Interviewer: The target is an EthD domain-containing protein from Helotiales: MAPLTLSAFHWRKKGLTPEEFKNHYETVHIPILQEITGDKFPKTHTRHYVVRTSDGATSDDKSNSKYKASVYAGTNAQDFDYDVYSELVFENEAKFKAFESIMFDPVLGPKINEDSVKFIDHVKMVWINISESTTARTSK

The starting minibinder is: VEIEVRVRDEAEAYAVAQELLEAYREATAGRPDEEIEEFILTVWLPGDEDAFVITERPGLFIAESKSPGFRLAA

The predicted pose of the binder on its target:
């Protein structure tokens, strides 16, 4: 069975710094997900945070206009308006559907959402099962 | 297929999304991918200016929420 990957993009709630957002996701929300989903939690749950630096001018404005994405030359920072890209890998589609059923469960879903509304402004989850993943590695 | 619903609270939003998505998956099971229409579900909570939206078709599932009262954080 081929592994299945769900991609999730999250935008931090207004009033949070990128660091506050990261700390909450890592130390509060992930443990809640693990507790509620139990053995249906993904095989791996990887968070890739957009690195943002303040412009040093003010601490009152916590928006992306003051916390800009750190990008390489030639990259448009506006293409990284999200704060984290999360990659959830499941052993197979059945495991993904079991996780999804918990997320949409009329009792358990609201318990997860109780925490979600504390740190998330916007979320987008994407699962695309239209290609196989391949990886090139350093040959050492 | 597009469906737009207004629900009374968060629990109803979850129940509607699960029920309709399961119905779509059951109705389309075993059909050739090219014959399956895209499913789009838009769910509104009371007072929200933005909705929770699910899109599904063969090989694709997208869920997006900008609703202040309803997040689907994973």
């Amino acid at each position: 069975m081929a592994p299945l990957t769900l991609s999730a993009f999250h935008w931090r709630k207004k009033g949070l710094t990128p660091e506050e957002f990261k700390n909450h996701y890592e130390t509060v929300h992930i443990p809640i997900l693990q507790e509620i989903t139990g053995d249906k939690f993904p095989k791996t749950h990887t968070r890739h945070y957009v690195v943002r630096t303040s412009d040093g001018a003010t601490s009152d404005d916590k928006s992306n206009s003051k916390y800009k994405a750190s990008v390489y030359a030639g990259t448009n920072a506006q293409d990284f308006d999200y704060d984290v890209y999360s990659e959830l890998v499941f052993e197979n589609e059945a495991k993904f559907k079991a996780f999804e059923s918990i997320m949409f469960d009329p009792v358990l879903g609201p318990k997860i959402n109780e925490d979600s509304v504390k740190f998330i402004d916007h979320v987008k989850m994407v699962w695309i099962n239209i290609s196989e993943s391949t990886t090139a590695r350093t040959s050492k | 297929v597009e469906i737009e619903v207004r629900v009374r609270d968060e629990a109803e939003a979850y129940a509607v999304a699960q029920e309709l998505l399961e119905a779509y998956r059951e109705a389309t099971a075993g059909r050739p991918d090219e014959e399956i229409e895209e499913f789009i579900l838009t769910v509104w909570l009371p007072g929200d200016e933005d909705a929770f939206v699910i899109t599904e078709r063969p090989g694709l599932f997208i869920a997006e929420s900008k609703s202040p009262g309803f997040r689907l954080a994973a």

Where do they meet?

Designer: The binder's fourth strand pairs with the target's V123 to N129 stretch. Its first helix lies over target F104, and its tail reaches target H29 and H45. Residues numbered above 74 are always the target's. All structures and outcomes here are computed predictions, not assay results.

Interviewer: How would F70Q with R71Q change engagement?

Designer: They weaken predicted engagement. In the tail, F70 only grazes the target, while R71 lies against S116 and V117 and hydrogen-bonds to the backbones of I120 and D121. The new design cannot be placed reliably, so its contacts are unknown.

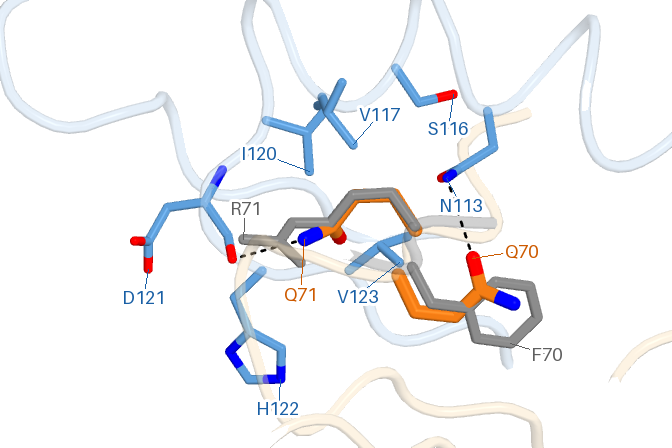
F70Q and R71Q near target N113, V117 and D121, with old side chains gray, new ones orange and target residues blue. These views use one predicted model apiece and draw its polar contacts as dashes; the description keeps to bonds found in a majority of the models.

Interviewer: Rate Q18Y with I54Y: helps, hurts, or neutral?

Designer: Helps greatly, by prediction, making this the best design so far. On the helix, Q18 merely brushes the target, whereas Y18 rests against F104, D105 and P106. On the third strand, Y54 keeps isoleucine's F104 contact and adds a hydrogen bond to E100. Aromatic rings plausibly cover this patch better, though this design cannot apportion the credit.

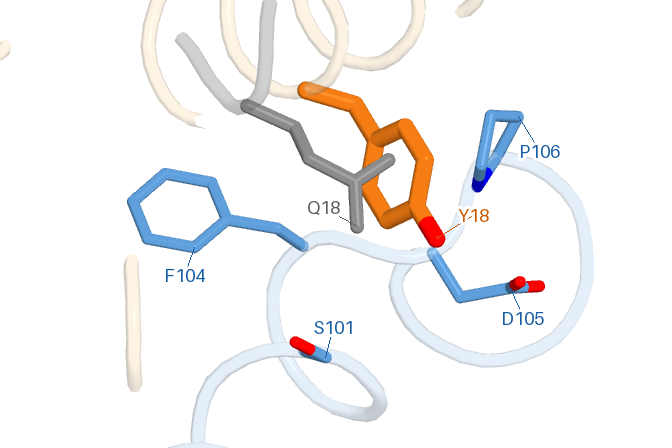
Q18Y beside target S101, F104, D105 and P106.

Interviewer: Is A17K with A73L likely to harm binding?

Designer: Yes, it is predicted to be very harmful. Helix position 17 still touches F104, but now puts a charge beside a nonpolar ring. In the tail, L73 reaches F104, and its backbone hydrogen bond moves from target H29 to target H10. Either swap could be responsible.

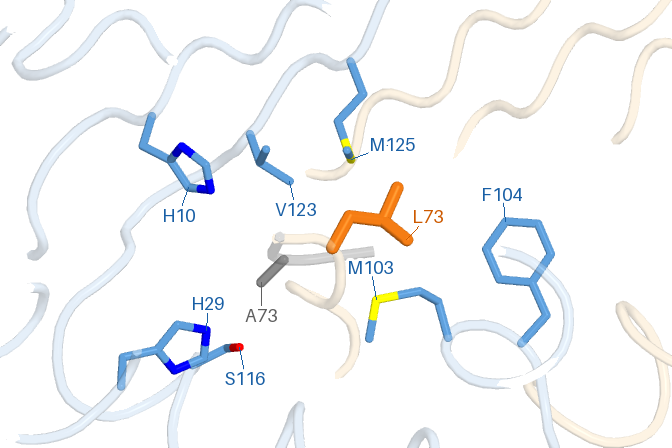
A73L with target H10, H29 and F104.

Interviewer: How would F61Q with R71Q change engagement?

Designer: Predicted engagement is about unchanged, and neither is kept. Q61 preserves the strand pairing with W127 and adds a hydrogen bond to E100, while Q71 loses arginine's hydrogen bonds to N113, S116, I120 and D121. A gain at one position may mask a loss at the other.

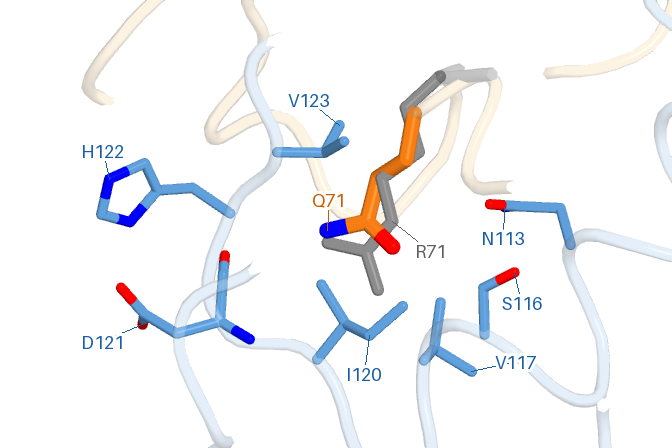
R71Q with target N113, S116, I120 and D121.

Interviewer: How do you rate S65V with R71Y?

Designer: It hurts badly in the prediction. V65 loses serine's backbone pairing with V123 at the strand's end. Y71 still lies against V117 and I120, but lacks arginine's bonds to the target backbone. Nonpolar contact seems a poor substitute for these hydrogen bonds.

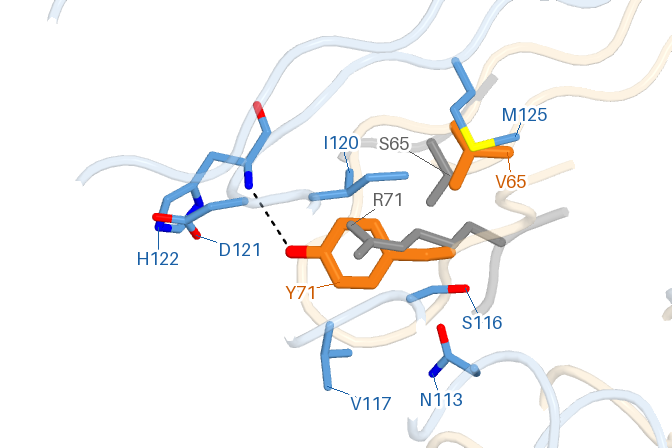
S65V and R71Y near target N113, V117, I120 and D121.

Interviewer: Is Y14L with E56D likely to be harmful?

Designer: Yes, a large loss is predicted. On the helix, L14 still meets F104, G109 and P110, but loses P106 and has no hydroxyl to bond with G109's backbone. The shorter D56 no longer sits near the like charge of E100, which should be harmless, so I suspect the lost tyrosine without being able to isolate it.

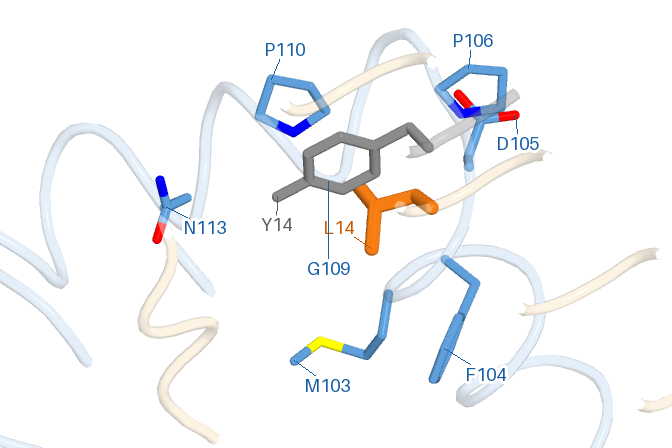
Y14L with target F104, P106, G109 and P110.

Interviewer: What would E10S with F61V do to engagement?

Designer: They strengthen modelled engagement, and both join the best design so far. Binder position 10 has no steady contact before or after. V61 keeps the F96 and W127 contacts but leaves K97, which now forms a salt bridge with binder E56. Valine favors strands, and its smaller size may relieve crowding.

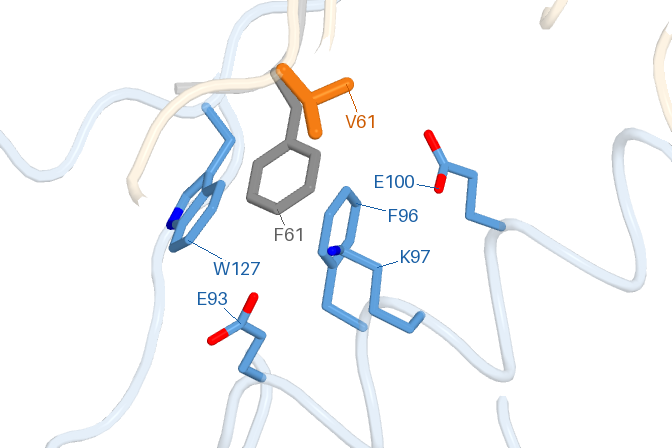
F61V with target F96, K97 and W127.

Interviewer: Does K66Y help, hurt, or neither?

Designer: It hurts predicted binding. Both side chains touch H122 from the loop, but with tyrosine, binder E64 loses its hydrogen bond and packing with that histidine. The ring may displace its neighbor.

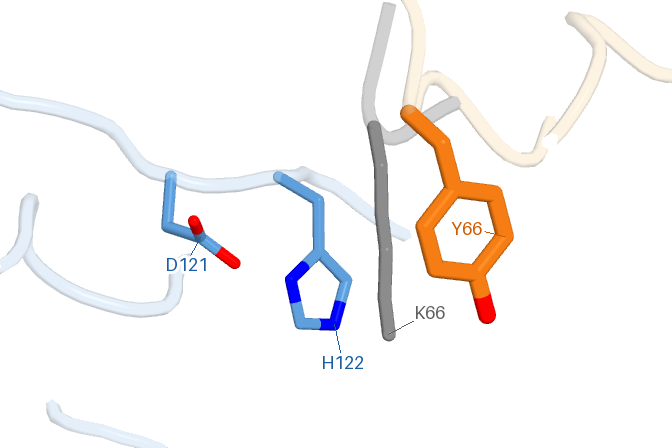
K66Y beside target D121 and H122.

Interviewer: Is Y54I likely to harm binding?

Designer: No, it is predicted to be beneficial, and becomes the best design so far. The restored isoleucine only skims F104 and gives up the hydrogen bond to E100, which binder Y18 takes over. Binder A11 and A15 also settle against P106. This suggests Y18 drove the earlier paired gain.

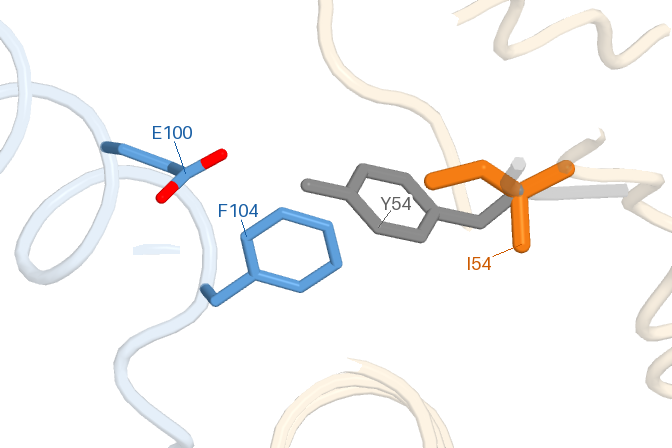
Y54I beside target E100 and F104.

Interviewer: How would A11W with E22L change engagement?

Designer: They sharply weaken predicted engagement. W11 touches P106 just as alanine does, adding bulk without new partners. Further along the helix, L22 loses glutamate's salt bridge with K97. Crowding, the lost charge pair, or both may explain it.

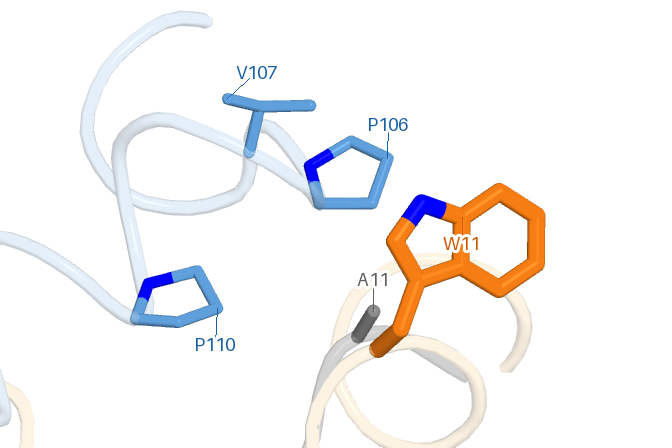
A11W with target P106, V107 and P110.

Interviewer: Rate V61F: helps, hurts, or neutral?

Designer: Hurts greatly, by prediction. Both residues pair with and lean on W127, but with phenylalanine the binder's helix loses the Y14 bond to G109, the Y18 bond to E100 and the L21 contact with F104. This lone swap supports valine's role in the earlier gain, perhaps because the ring shifts how the helix sits.

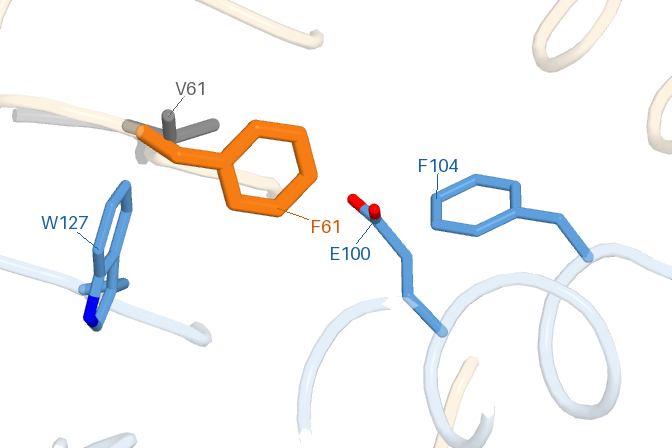
V61F with target E100, F104 and W127.

Interviewer: Is V1M likely to be harmful?

Designer: Yes, the computed loss is large. Neither residue makes steady target contact from the first strand. Binder Y18, L21 and E22 lose interactions elsewhere, but the local contacts do not explain why.

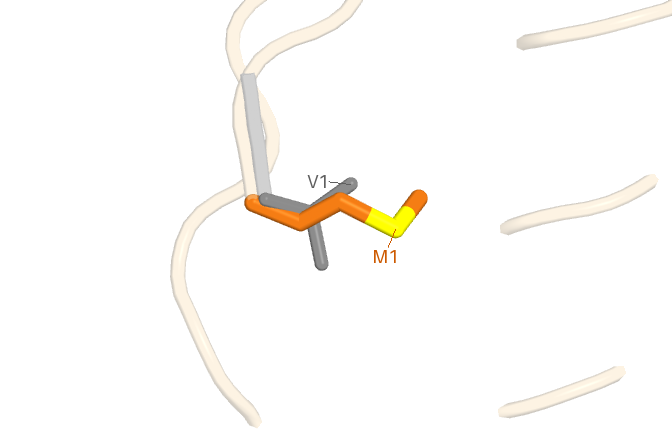
V1M, with no target residue close enough to be drawn.

Interviewer: How would L72I change engagement?

Designer: It leaves predicted engagement about the same, so leucine stays. Both isomers nestle against M103 and F104, with isoleucine touching M125 in place of W127. This nonpolar patch appears to accept either shape.

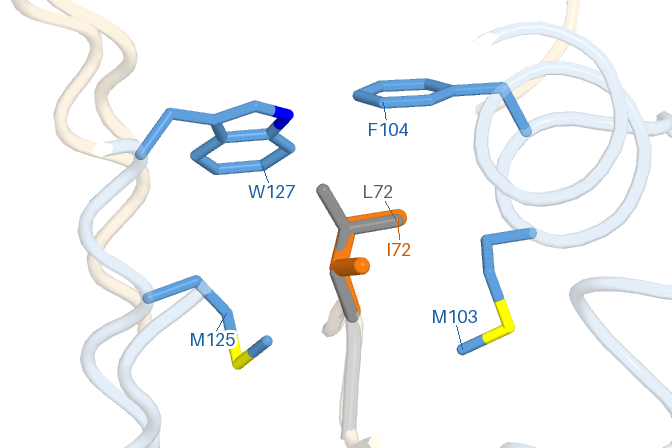
L72I with target M103, F104, M125 and W127.

Interviewer: How do you rate A11L with F70W?

Designer: It hurts predicted binding severely. L11 meets P110 instead of P106, and in the tail W70 loses phenylalanine's contact with F104. Binder A15 also leaves P106, and Y18 leaves E100. Either larger side chain might unseat the helix.

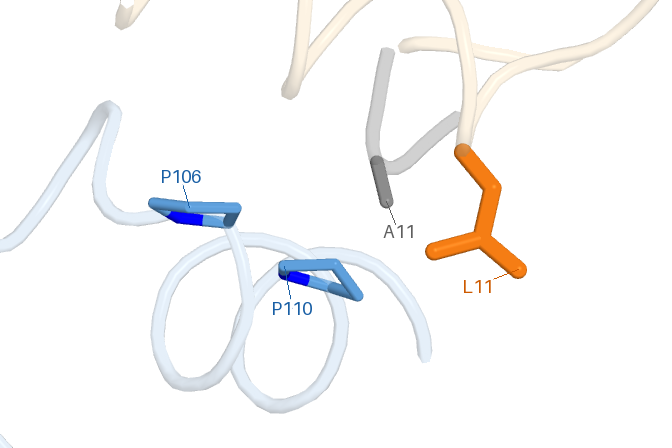
A11L beside target P106 and P110.

Interviewer: Is K66D likely to harm binding?

Designer: Yes, it is predicted to be harmful. D66 keeps the H122 contact and even adds a hydrogen bond there, but binder Y14 loses its bond to G109 and A74 leaves M125. Those distant losses may outweigh the local gain.

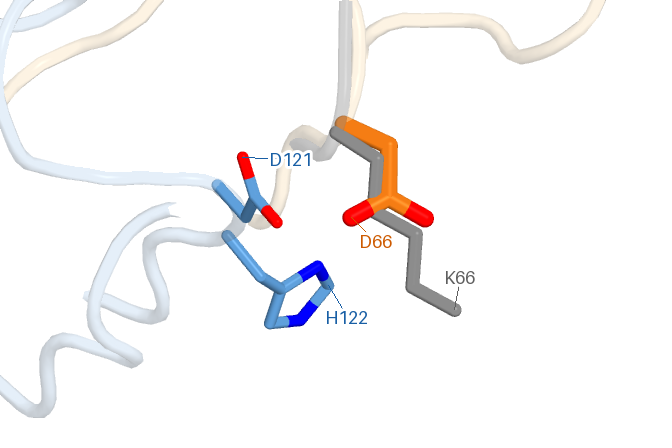
K66D beside target D121 and H122.

Interviewer: What would Y14T with V61M do to engagement?

Designer: They greatly weaken modelled engagement. The short T14 keeps F104 and G109 contacts but loses M103, P110 and the bond to G109's backbone. M61 stays paired with W127 and extends to F104. Both a lost Y14 and a larger residue at 61 accompany earlier setbacks, so either could contribute.

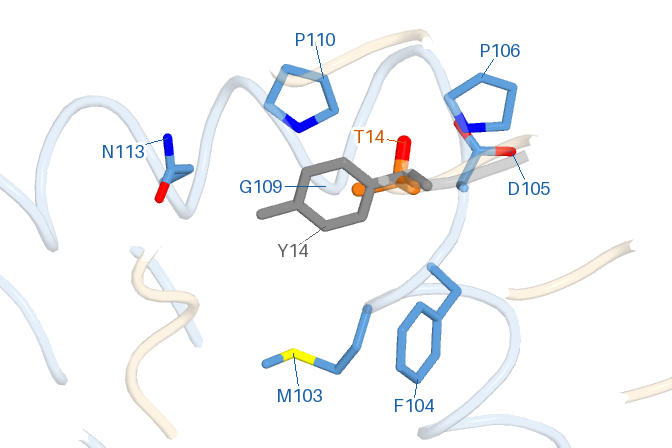
Y14T with target M103, F104, G109 and P110.

Interviewer: Does V61I help, hurt, or neither?

Designer: It is about neutral in the prediction, and valine stays. I61 retains the backbone pairing and side-chain contact with W127. Like valine, it branches next to the backbone, which probably suits this strand position.

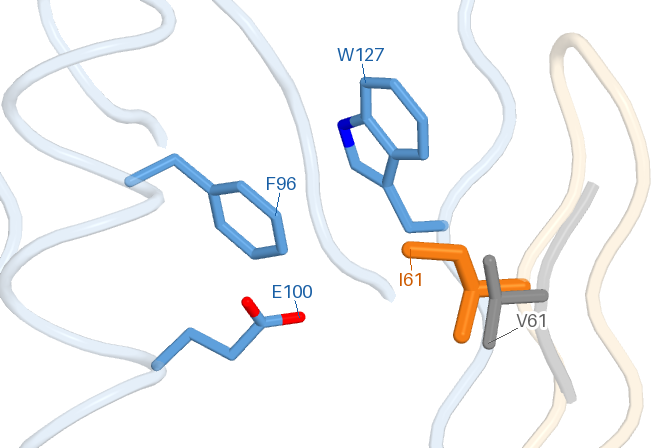
V61I with target F96, E100 and W127.

Interviewer: Which design comes out best overall?

Designer: The one carrying E10S, Q18Y and F61V, with isoleucine back at 54. It is predicted to bind far better than the start, with a confidently modelled interface: VEIEVRVRDSAEAYAVAYELLEAYREATAGRPDEEIEEFILTVWLPGDEDAFVITERPGLVIAESKSPGFRLAA

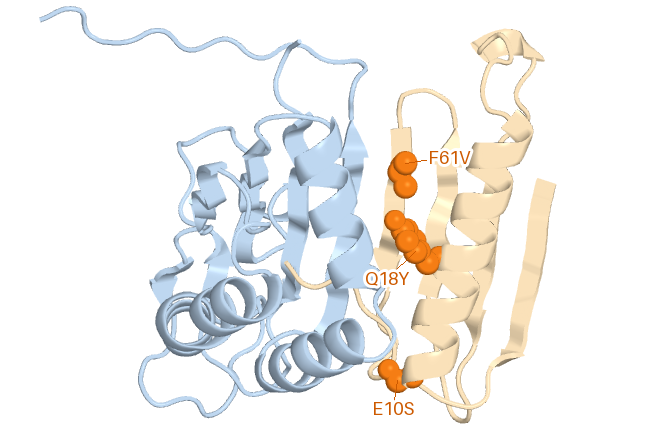
The final complex, target pale blue and binder pale orange, with side chains that differ from the start as orange spheres.

Interviewer: What does this target want from a binder?

Designer: The predictions favor backbone pairing from binder positions 59, 61, 63 and 65 to N129, W127, M125 and V123, with compact, branched valine or isoleucine at 61. On the helix, they favor tyrosines at 14 and 18, which cover F104 while bonding to G109 and E100. Small residues face P106, and binder E22 and R25 pair with K97 and E100. In the tail, they favor F70 and leucine or isoleucine at 72 against F104, probably R71 for its bonds to the target backbone, and alanine at 73.

They disfavor phenylalanine at 61, tyrosine at 54 alongside Y18, tyrosine or aspartate replacing K66, and methionine at 1. Bulk at 11 or 73 and charge at 17 also look risky, though that evidence comes only from paired swaps.